# Fitting a minibinder to a HigA antidote protein

How do you cover an oily patch of protein without stranding the charged groups beside it? This site, on a HigA family addiction module antidote protein from Sulfurovum, mixes phenylalanines and isoleucines with glutamates, asparagines and a lysine. Our 64-residue helical minibinder has to accommodate them all.

Target sequence: MNKIEPIHAGEILLEEFMQPFKISQNALAKSLNVSPRRINEIVNRKRAITADTALRLSNFFGNSAEFWMNLQNKYELEMARDKLSKGIDKEVKLYPALLDGIYTQQLNY

Starting binder: MTLEELIARVRQGRGQDLVTPEVILRRSADPANSDEVAELVIALTEVRREIRRARGEDDDDDDD

Modelled complex:
């Protein structure tokens, strides 16, 4: 079974954007007009990429803010699944109306 | 080559050299592709992490 931790969005920022383009944490913080601490915490997996940060990254790198937010969303879901994988099915049940087959035909999309 | 095909190759440990920083920037600029490009980059990073672990499982453990 795979034990590798999910990929934090900050790891991708560091390895796939900052390092290849030779951008330091201080230079990025200056360009984004945010504190160096924000960048440091993001790349060290201590802080999430918020919508504010995603928009700033988008303006600087020219990629979509949605790209950055999708990286963060995928990380958060994977982390939550790892923590809750054995419990959610027992704590939260499917809404009973859906169990009556009201939407079984919607599987044909 | 579609993003879906590129993702599949990367997950098989192939085609990593096709996913350059410039390709990542260009493909991630279009919001319509943002989910697939995120998937591609995550897969790439996972594969690179696995290569580092396999390559350094005896050598890099001394740095712990």
């Amino acid at each position: 079974m795979n034990k590798i931790e999910p990929i934090h969005a900050g790891e991708i920022l560091l390895e796939e954007f900052m390092q290849p383009f030779k951008i330091s944490q201080n230079a990025l913080a200056k360009s984004l007009n945010v504190s160096p601490r924000r960048i440091n915490e993001i790349v060290n997996r201590k802080r999430a990429i918020t919508a504010d940060t995603a928009l700033r990254l988008s303006n600087f790198f020219g990629n979509s803010a949605e790209f950055w937010m999708n990286l963060q969303n995928k990380y958060e879901l994977e982390m939550a699944r790892d923590k809750l994988s054995k419990g959610i099915d027992k704590e939260v049940k499917l809404y009973p109306a859906l169990l009556d087959g009201i939407y079984t035909q919607q599987l044909n999309y | 080559m579609t993003l879906e095909e590129l993702i599949a190759r990367v997950r098989q440990g192939r085609g990593q050299d096709l996913v350059t920083p410039e390709v990542i920037l260009r493909r991630s600029a279009d919001p319509a592709n943002s989910d697939e490009v995120a998937e591609l980059v995550i897969a790439l990073t996972e594969v690179r992490r696995e290569i580092r672990r396999a390559r350094g499982e005896d050598d890099d453990d001394d740095d712990d």

Every structure and outcome here is a computed prediction, with no lab measurement behind it. Substitutions are always in the binder, and each mutant is built on the current lead, initially the starting design.

## p.Ser28Ile, p.Val41Ile, p.Leu44Phe and p.Arg53Glu

Binder Ser28 hydrogen-bonds to target Asn63 and Ser64, and Val41 rests on target Ile12 and Phe67. Leu44 grazes the target, while Arg53 has no steady partner.

Predicted binding deteriorates sharply, with no reliable pose. Losing the serine hydroxyl or adding bulk could be responsible.

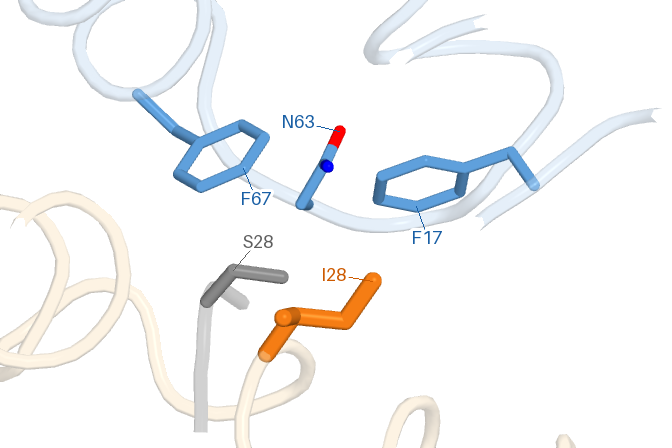
Close-up of p.Ser28Ile near target Phe17, Asn63 and Phe67, with the old side chain gray, the new one orange and target residues blue. Only one of the repeated predictions is pictured each time, with dashes for its possible hydrogen bonds; some don't hold up in repeat predictions, and the text doesn't count them.

## p.Asp35Thr and p.Glu39Ile

Binder Asp35 forms a salt bridge with target Lys74, which Glu39 only brushes.

The computed binding outlook is neutral, and the lead stays. Thr35 hydrogen-bonds to target Asn70 and Ile39 leans on Lys74, perhaps offsetting the lost bridge.

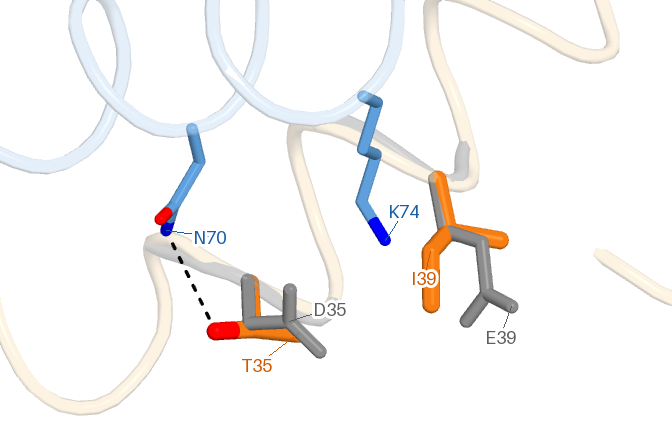
p.Asp35Thr and p.Glu39Ile beside target Asn70 and Lys74.

## p.Val23Phe and p.Ala29Arg

Binder Val23 has no lasting target contact, and Ala29 skims the target's Gly62–Ser64 loop.

This mutant is predicted to bind more avidly, and it becomes the current lead. Neither new side chain engages more than before, so the contacts offer little explanation.

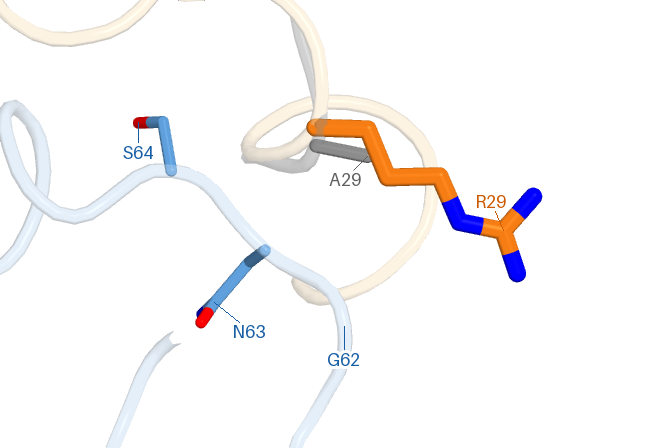
p.Ala29Arg beside target Gly62, Asn63 and Ser64.

## p.Thr45Ala, p.Asp63Leu and p.Asp64Gln

Binder Thr45 touches target Ile7 and Glu11 and hydrogen-bonds to Glu16. The two aspartates sit in the binder's tail without steady partners.

Predicted binding improves, and all three substitutions are carried forward. Ala45 keeps only the target Ile7 contact, while Leu63 grazes target Arg45. A smaller side chain at binder position 45 may fit better, or a less acidic tail may suit this glutamate-rich site.

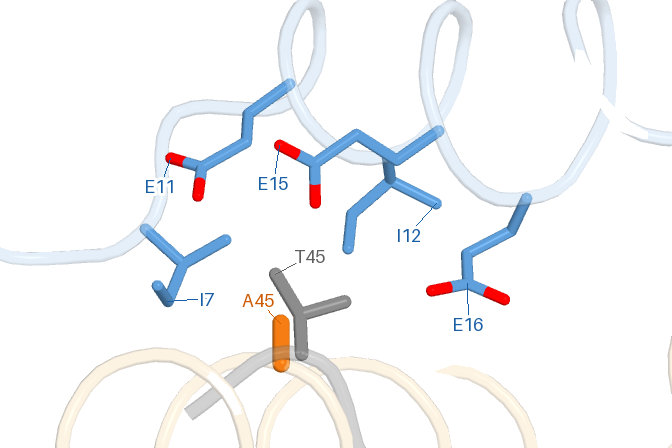
p.Thr45Ala among target Ile7, Glu11, Ile12, Glu15 and Glu16.

## p.Pro21Arg, p.Ile24Leu, p.Val41Phe and p.Leu44Tyr

Binder Pro21 lies against target Pro20 and Phe21, Ile24 against Glu16 and Phe17, and Val41 against Ile12 and Phe67. Leu44 is peripheral.

The modelled binding outlook is strongly negative. Arg21 gains a salt bridge to target Glu16 and Phe41 reaches more neighbors, but Leu24 disengages and binder Leu25 loses target Phe61. The large ring may be wedging the surfaces apart.

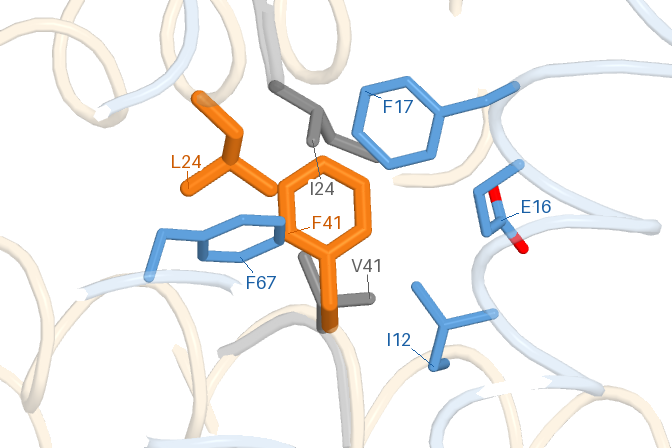
p.Val41Phe and p.Ile24Leu near target Ile12, Glu16, Phe17 and Phe67.

## p.Ala38Tyr and p.Arg53Trp

Binder Ala38 nestles among target Phe67, Asn70, Leu71 and Lys74. Arg53 has no stable contact.

This mutant is expected to bind far less avidly. Tyr38 retains only target Leu71 and Lys74, and binder Ile42 loses both. Since Trp53 stays unengaged, crowding at position 38 is the likelier cause.

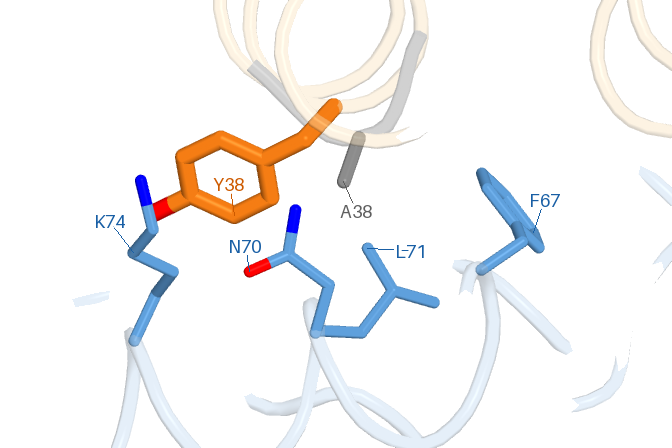
p.Ala38Tyr among target Phe67, Asn70, Leu71 and Lys74.

## p.Glu22Asp, p.Ser28Leu, p.Glu50Ser and p.Gln64Glu

Binder Ser28 hydrogen-bonds to the target loop. Glu22 brushes target Phe21, Glu50 touches target Ile4, and Gln64 is free.

Modelled binding falls steeply. Leu28 still touches target Asn63 and Phe67, but the hydrogen bonds vanish, as does position 50's contact. Nonpolar packing seems a poor replacement for the serine's bonds.

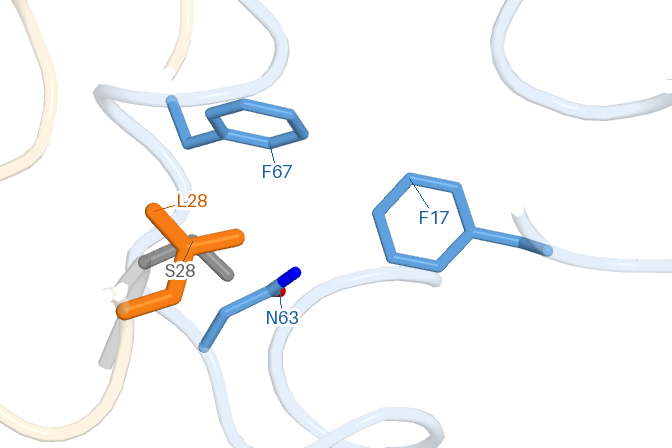
p.Ser28Leu near target Phe17, Asn63 and Phe67.

## p.Ser28Pro, p.Pro31Val and p.Ser34Asn

Binder Ser28 and Pro31 both meet target Ser64. Ser34 touches target Glu66 and Phe67 and hydrogen-bonds to Asn70.

The predicted binding outlook is very poor. Asn34 finds a hydrogen bond to target Ser64, but Pro28 and Val31 disengage. Proline lacks both a hydroxyl and a backbone NH, which plausibly disrupts the pairing with the loop.

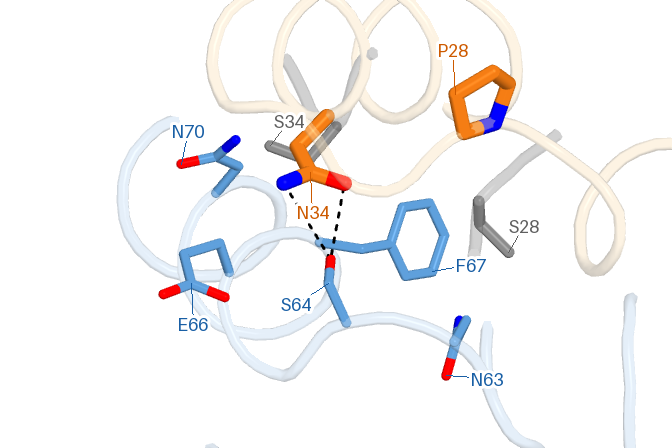
p.Ser34Asn and p.Ser28Pro near target Asn63, Ser64, Glu66, Phe67 and Asn70.

## p.Ile24Pro and p.Arg49Tyr

Binder Ile24 covers target Glu16 and Phe17. Arg49 pairs with target Glu11, rests on Ile7 and hydrogen-bonds to the Glu5 backbone.

The mutant is predicted to bind much more weakly, and its placement is uncertain. Proline could distort the binder's second helix, and tyrosine cannot supply arginine's charge.

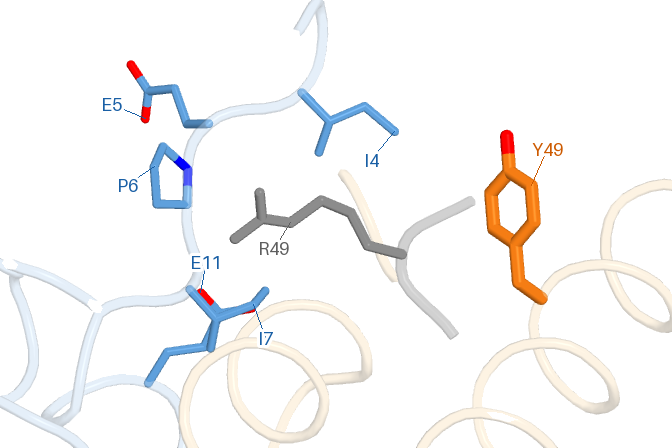
p.Arg49Tyr, overlaid on the earlier design's pose, near target Ile4, Glu5, Pro6, Ile7 and Glu11.

## p.Glu22Gln and p.Arg48Tyr

Binder Glu22 lightly touches target Phe21, and Arg48 forms a salt bridge with target Glu16.

Predicted binding holds steady, so the lead is unchanged. Gln22 behaves like its predecessor and Tyr48 finds no partner, suggesting that this bridge is dispensable.

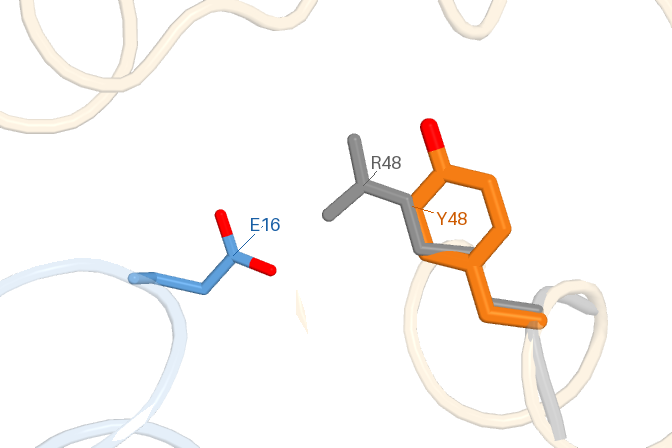
p.Arg48Tyr beside target Glu16.

## p.Glu39Gln, p.Ile42Trp and p.Ala45Gln

Binder Ile42 sits against target Ile7, Leu71 and Lys74. Ala45 also meets Ile7, and Glu39 skims Lys74.

The computed binding outlook is decidedly negative. Gln45 hydrogen-bonds to target Glu15 and Glu16, but Trp42 trades target Leu71 for Pro6, and binder Asp35 loses its salt bridge. The added bulk may displace the binder's third helix.

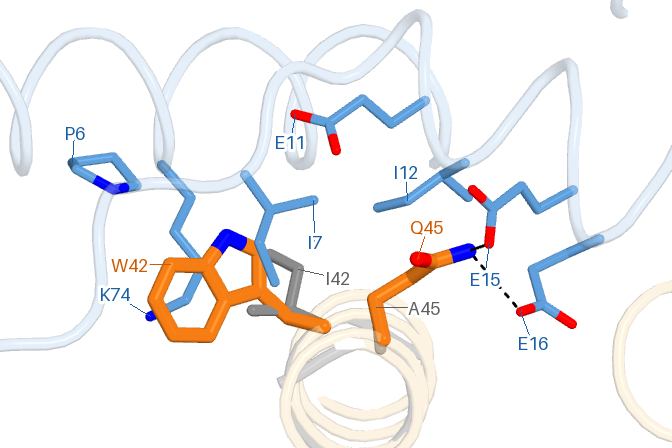
p.Ile42Trp and p.Ala45Gln near target Pro6, Ile7, Glu11, Ile12, Glu15, Glu16 and Lys74.

## p.Leu25Ala, p.Leu44Glu and p.Arg52Phe

Binder Leu25 lies on target Phe17, Phe61 and Asn63. Leu44 and Arg52 only graze target glutamates.

Much weaker binding is expected. Ala25 barely reaches the aromatic patch, Glu44 puts a negative charge near target Glu16, and Phe52 is unengaged. Lost packing and repulsion could both contribute.

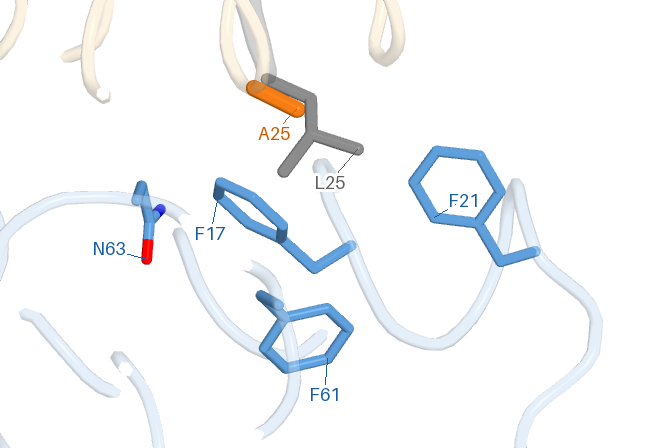
p.Leu25Ala near target Phe17, Phe21, Phe61 and Asn63.

## p.Glu22Asp, p.Leu25Asn, p.Ser28Asn and p.Ala45Lys

Binder Leu25 covers target phenylalanines, Ser28 bonds to the target loop, and Ala45 meets target Ile7. Glu22 is marginal.

Predicted binding deteriorates badly, leaving no trustworthy pose. A polar amide is probably unwelcome against aromatic rings, and positions 28 and 45 may lack room for larger residues.

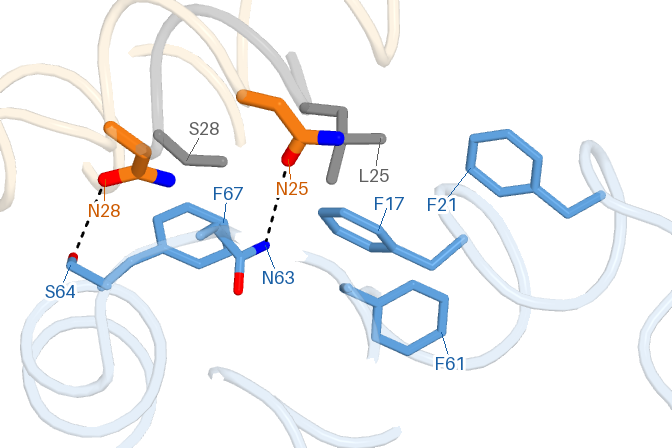
p.Ser28Asn and p.Leu25Asn near target Phe17, Phe21, Phe61, Asn63, Ser64 and Phe67.

## p.Arg29Lys, p.Glu39Ile, p.Ile42Trp and p.Gln64Ala

Binder Arg29 touches target Asn63, and Ile42 touches target Ile7, Leu71 and Lys74. Glu39 and Gln64 make little or no contact.

The modelled binding outlook is strongly unfavorable. Trp42 spreads to target Pro6, Tyr75 and Glu78 but again loses Leu71, while binder Ser34 loses its bond to target Asn70. Tryptophan looks too large here.

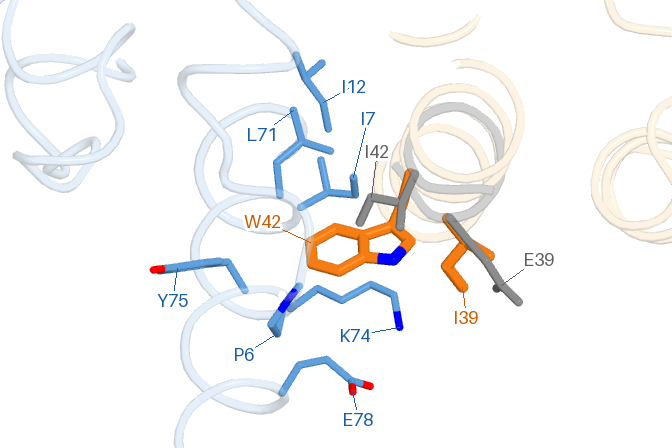
p.Ile42Trp and p.Glu39Ile near target Pro6, Ile7, Ile12, Leu71, Lys74, Tyr75 and Glu78.

## p.Ser28His, p.Ser34Met, p.Asp35Ser and p.Leu44Tyr

Binder Ser28, Ser34 and Asp35 make polar links to target Asn63, Asn70 and Lys74, respectively. Leu44 brushes target Glu16.

This mutant is predicted to bind far less avidly, and no dependable pose emerges. Replacing both compact serines probably disrupts close hydrogen bonding.

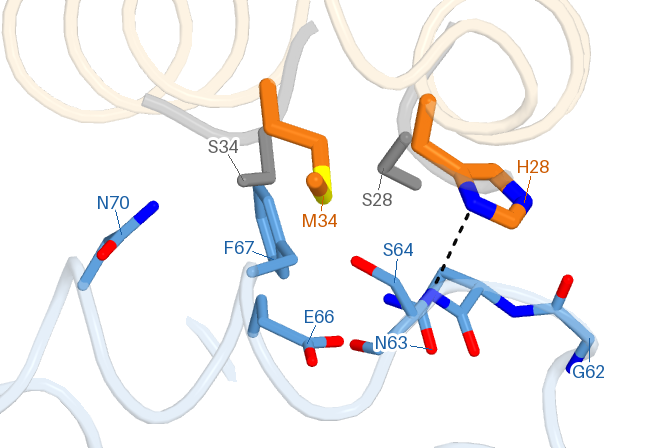
p.Ser28His and p.Ser34Met near target Gly62, Asn63, Ser64, Glu66, Phe67 and Asn70.

## p.Arg9Glu, p.Val41Ala, p.Arg48Lys and p.Asp60Pro

Binder Val41 rests on target Ile12 and Phe67, and Arg48 pairs with target Glu16. Arg9 and Asp60 have no steady target partners.

Modelled binding improves, making this the current lead. Ala41 and Lys48 preserve those contacts, while binder Glu22 now packs against target Phe21 and binder Ile24 reaches target Phe67. Alanine may allow a closer approach, though its effect is not isolated.

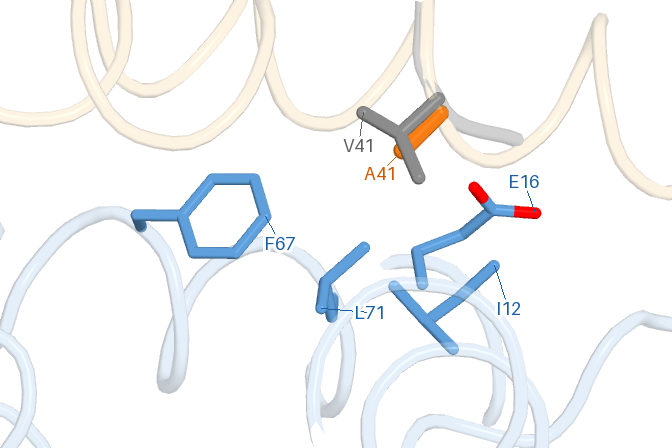
p.Val41Ala among target Ile12, Glu16, Phe67 and Leu71.

## p.Arg29Asn and p.Ile42Met

Binder Arg29 skims the target loop, and Ile42 meets target Ile7, Leu71 and Lys74.

The computed binding outlook is negative. Asn29 hydrogen-bonds to the target Gly62 backbone and Met42 keeps the same neighbors, but binder Glu46 now approaches target Glu78. That repulsion, or methionine's flexibility, may explain the decline.

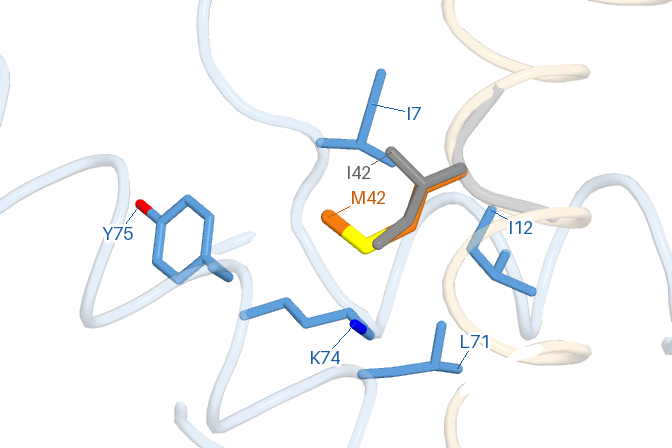
p.Ile42Met near target Ile7, Ile12, Leu71, Lys74 and Tyr75.

## p.Leu25Pro and p.Ser28Arg

Binder Leu25 spans target Phe17, Phe21, Phe61 and Asn63, and Ser28 bonds to target Asn63 and Ser64.

The mutant is expected to bind far more weakly, and its pose is unresolved. Proline may break the helix, and arginine probably cannot fit the serine's space.

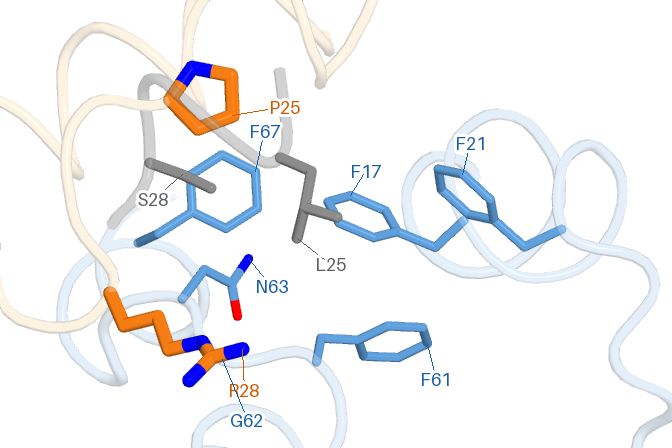
p.Ser28Arg and p.Leu25Pro, overlaid on the earlier design's pose, near target Phe17, Phe21, Phe61, Gly62, Asn63 and Phe67.

## The resulting design

The best design carries p.Arg9Glu, p.Val23Phe, p.Ala29Arg, p.Val41Ala, p.Thr45Ala, p.Arg48Lys, p.Asp60Pro, p.Asp63Leu and p.Asp64Gln. It is predicted to bind far better than the starting design, with a confidently modelled interface.

Final binder: MTLEELIAEVRQGRGQDLVTPEFILRRSRDPANSDEVAELAIALAEVKREIRRARGEDDPDDLQ

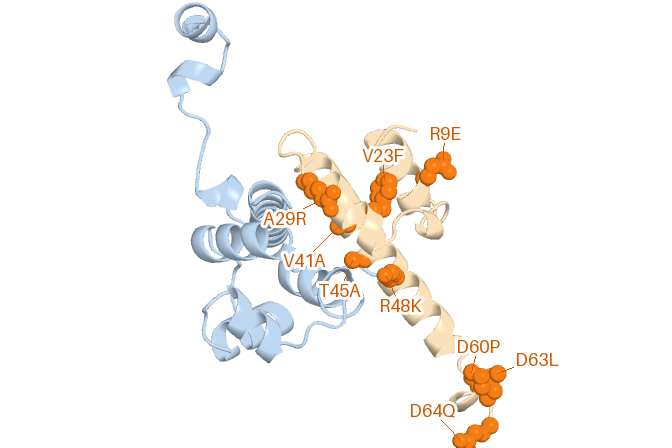
The whole final complex, with the target pale blue, the binder pale orange and side chains that differ from the start as orange spheres.

## What this target wants

The predictions favor a close fit, although substitutions always came in groups, so each preference is an inference. On the binder's second helix, they favor nonpolar Ile24 and Leu25 over the target's phenylalanines, and Ser28 hydrogen-bonding to target Asn63 and Ser64. Every mutant that replaces this serine fares far worse.

On the binder's third helix, they favor alanines at 38, 41 and 45, with Ile42 against target Ile7 and Leu71. Around that core, binder Ser34 bonds to target Asn70 and Arg49 pairs with target Glu11, while the salt bridges from binder positions 35 and 48 appear negotiable.

The predictions disfavor bulky residues at binder positions 38, 41, 42 and 45, prolines at 24, 25 and 28, and acidic side chains close to the target's glutamates.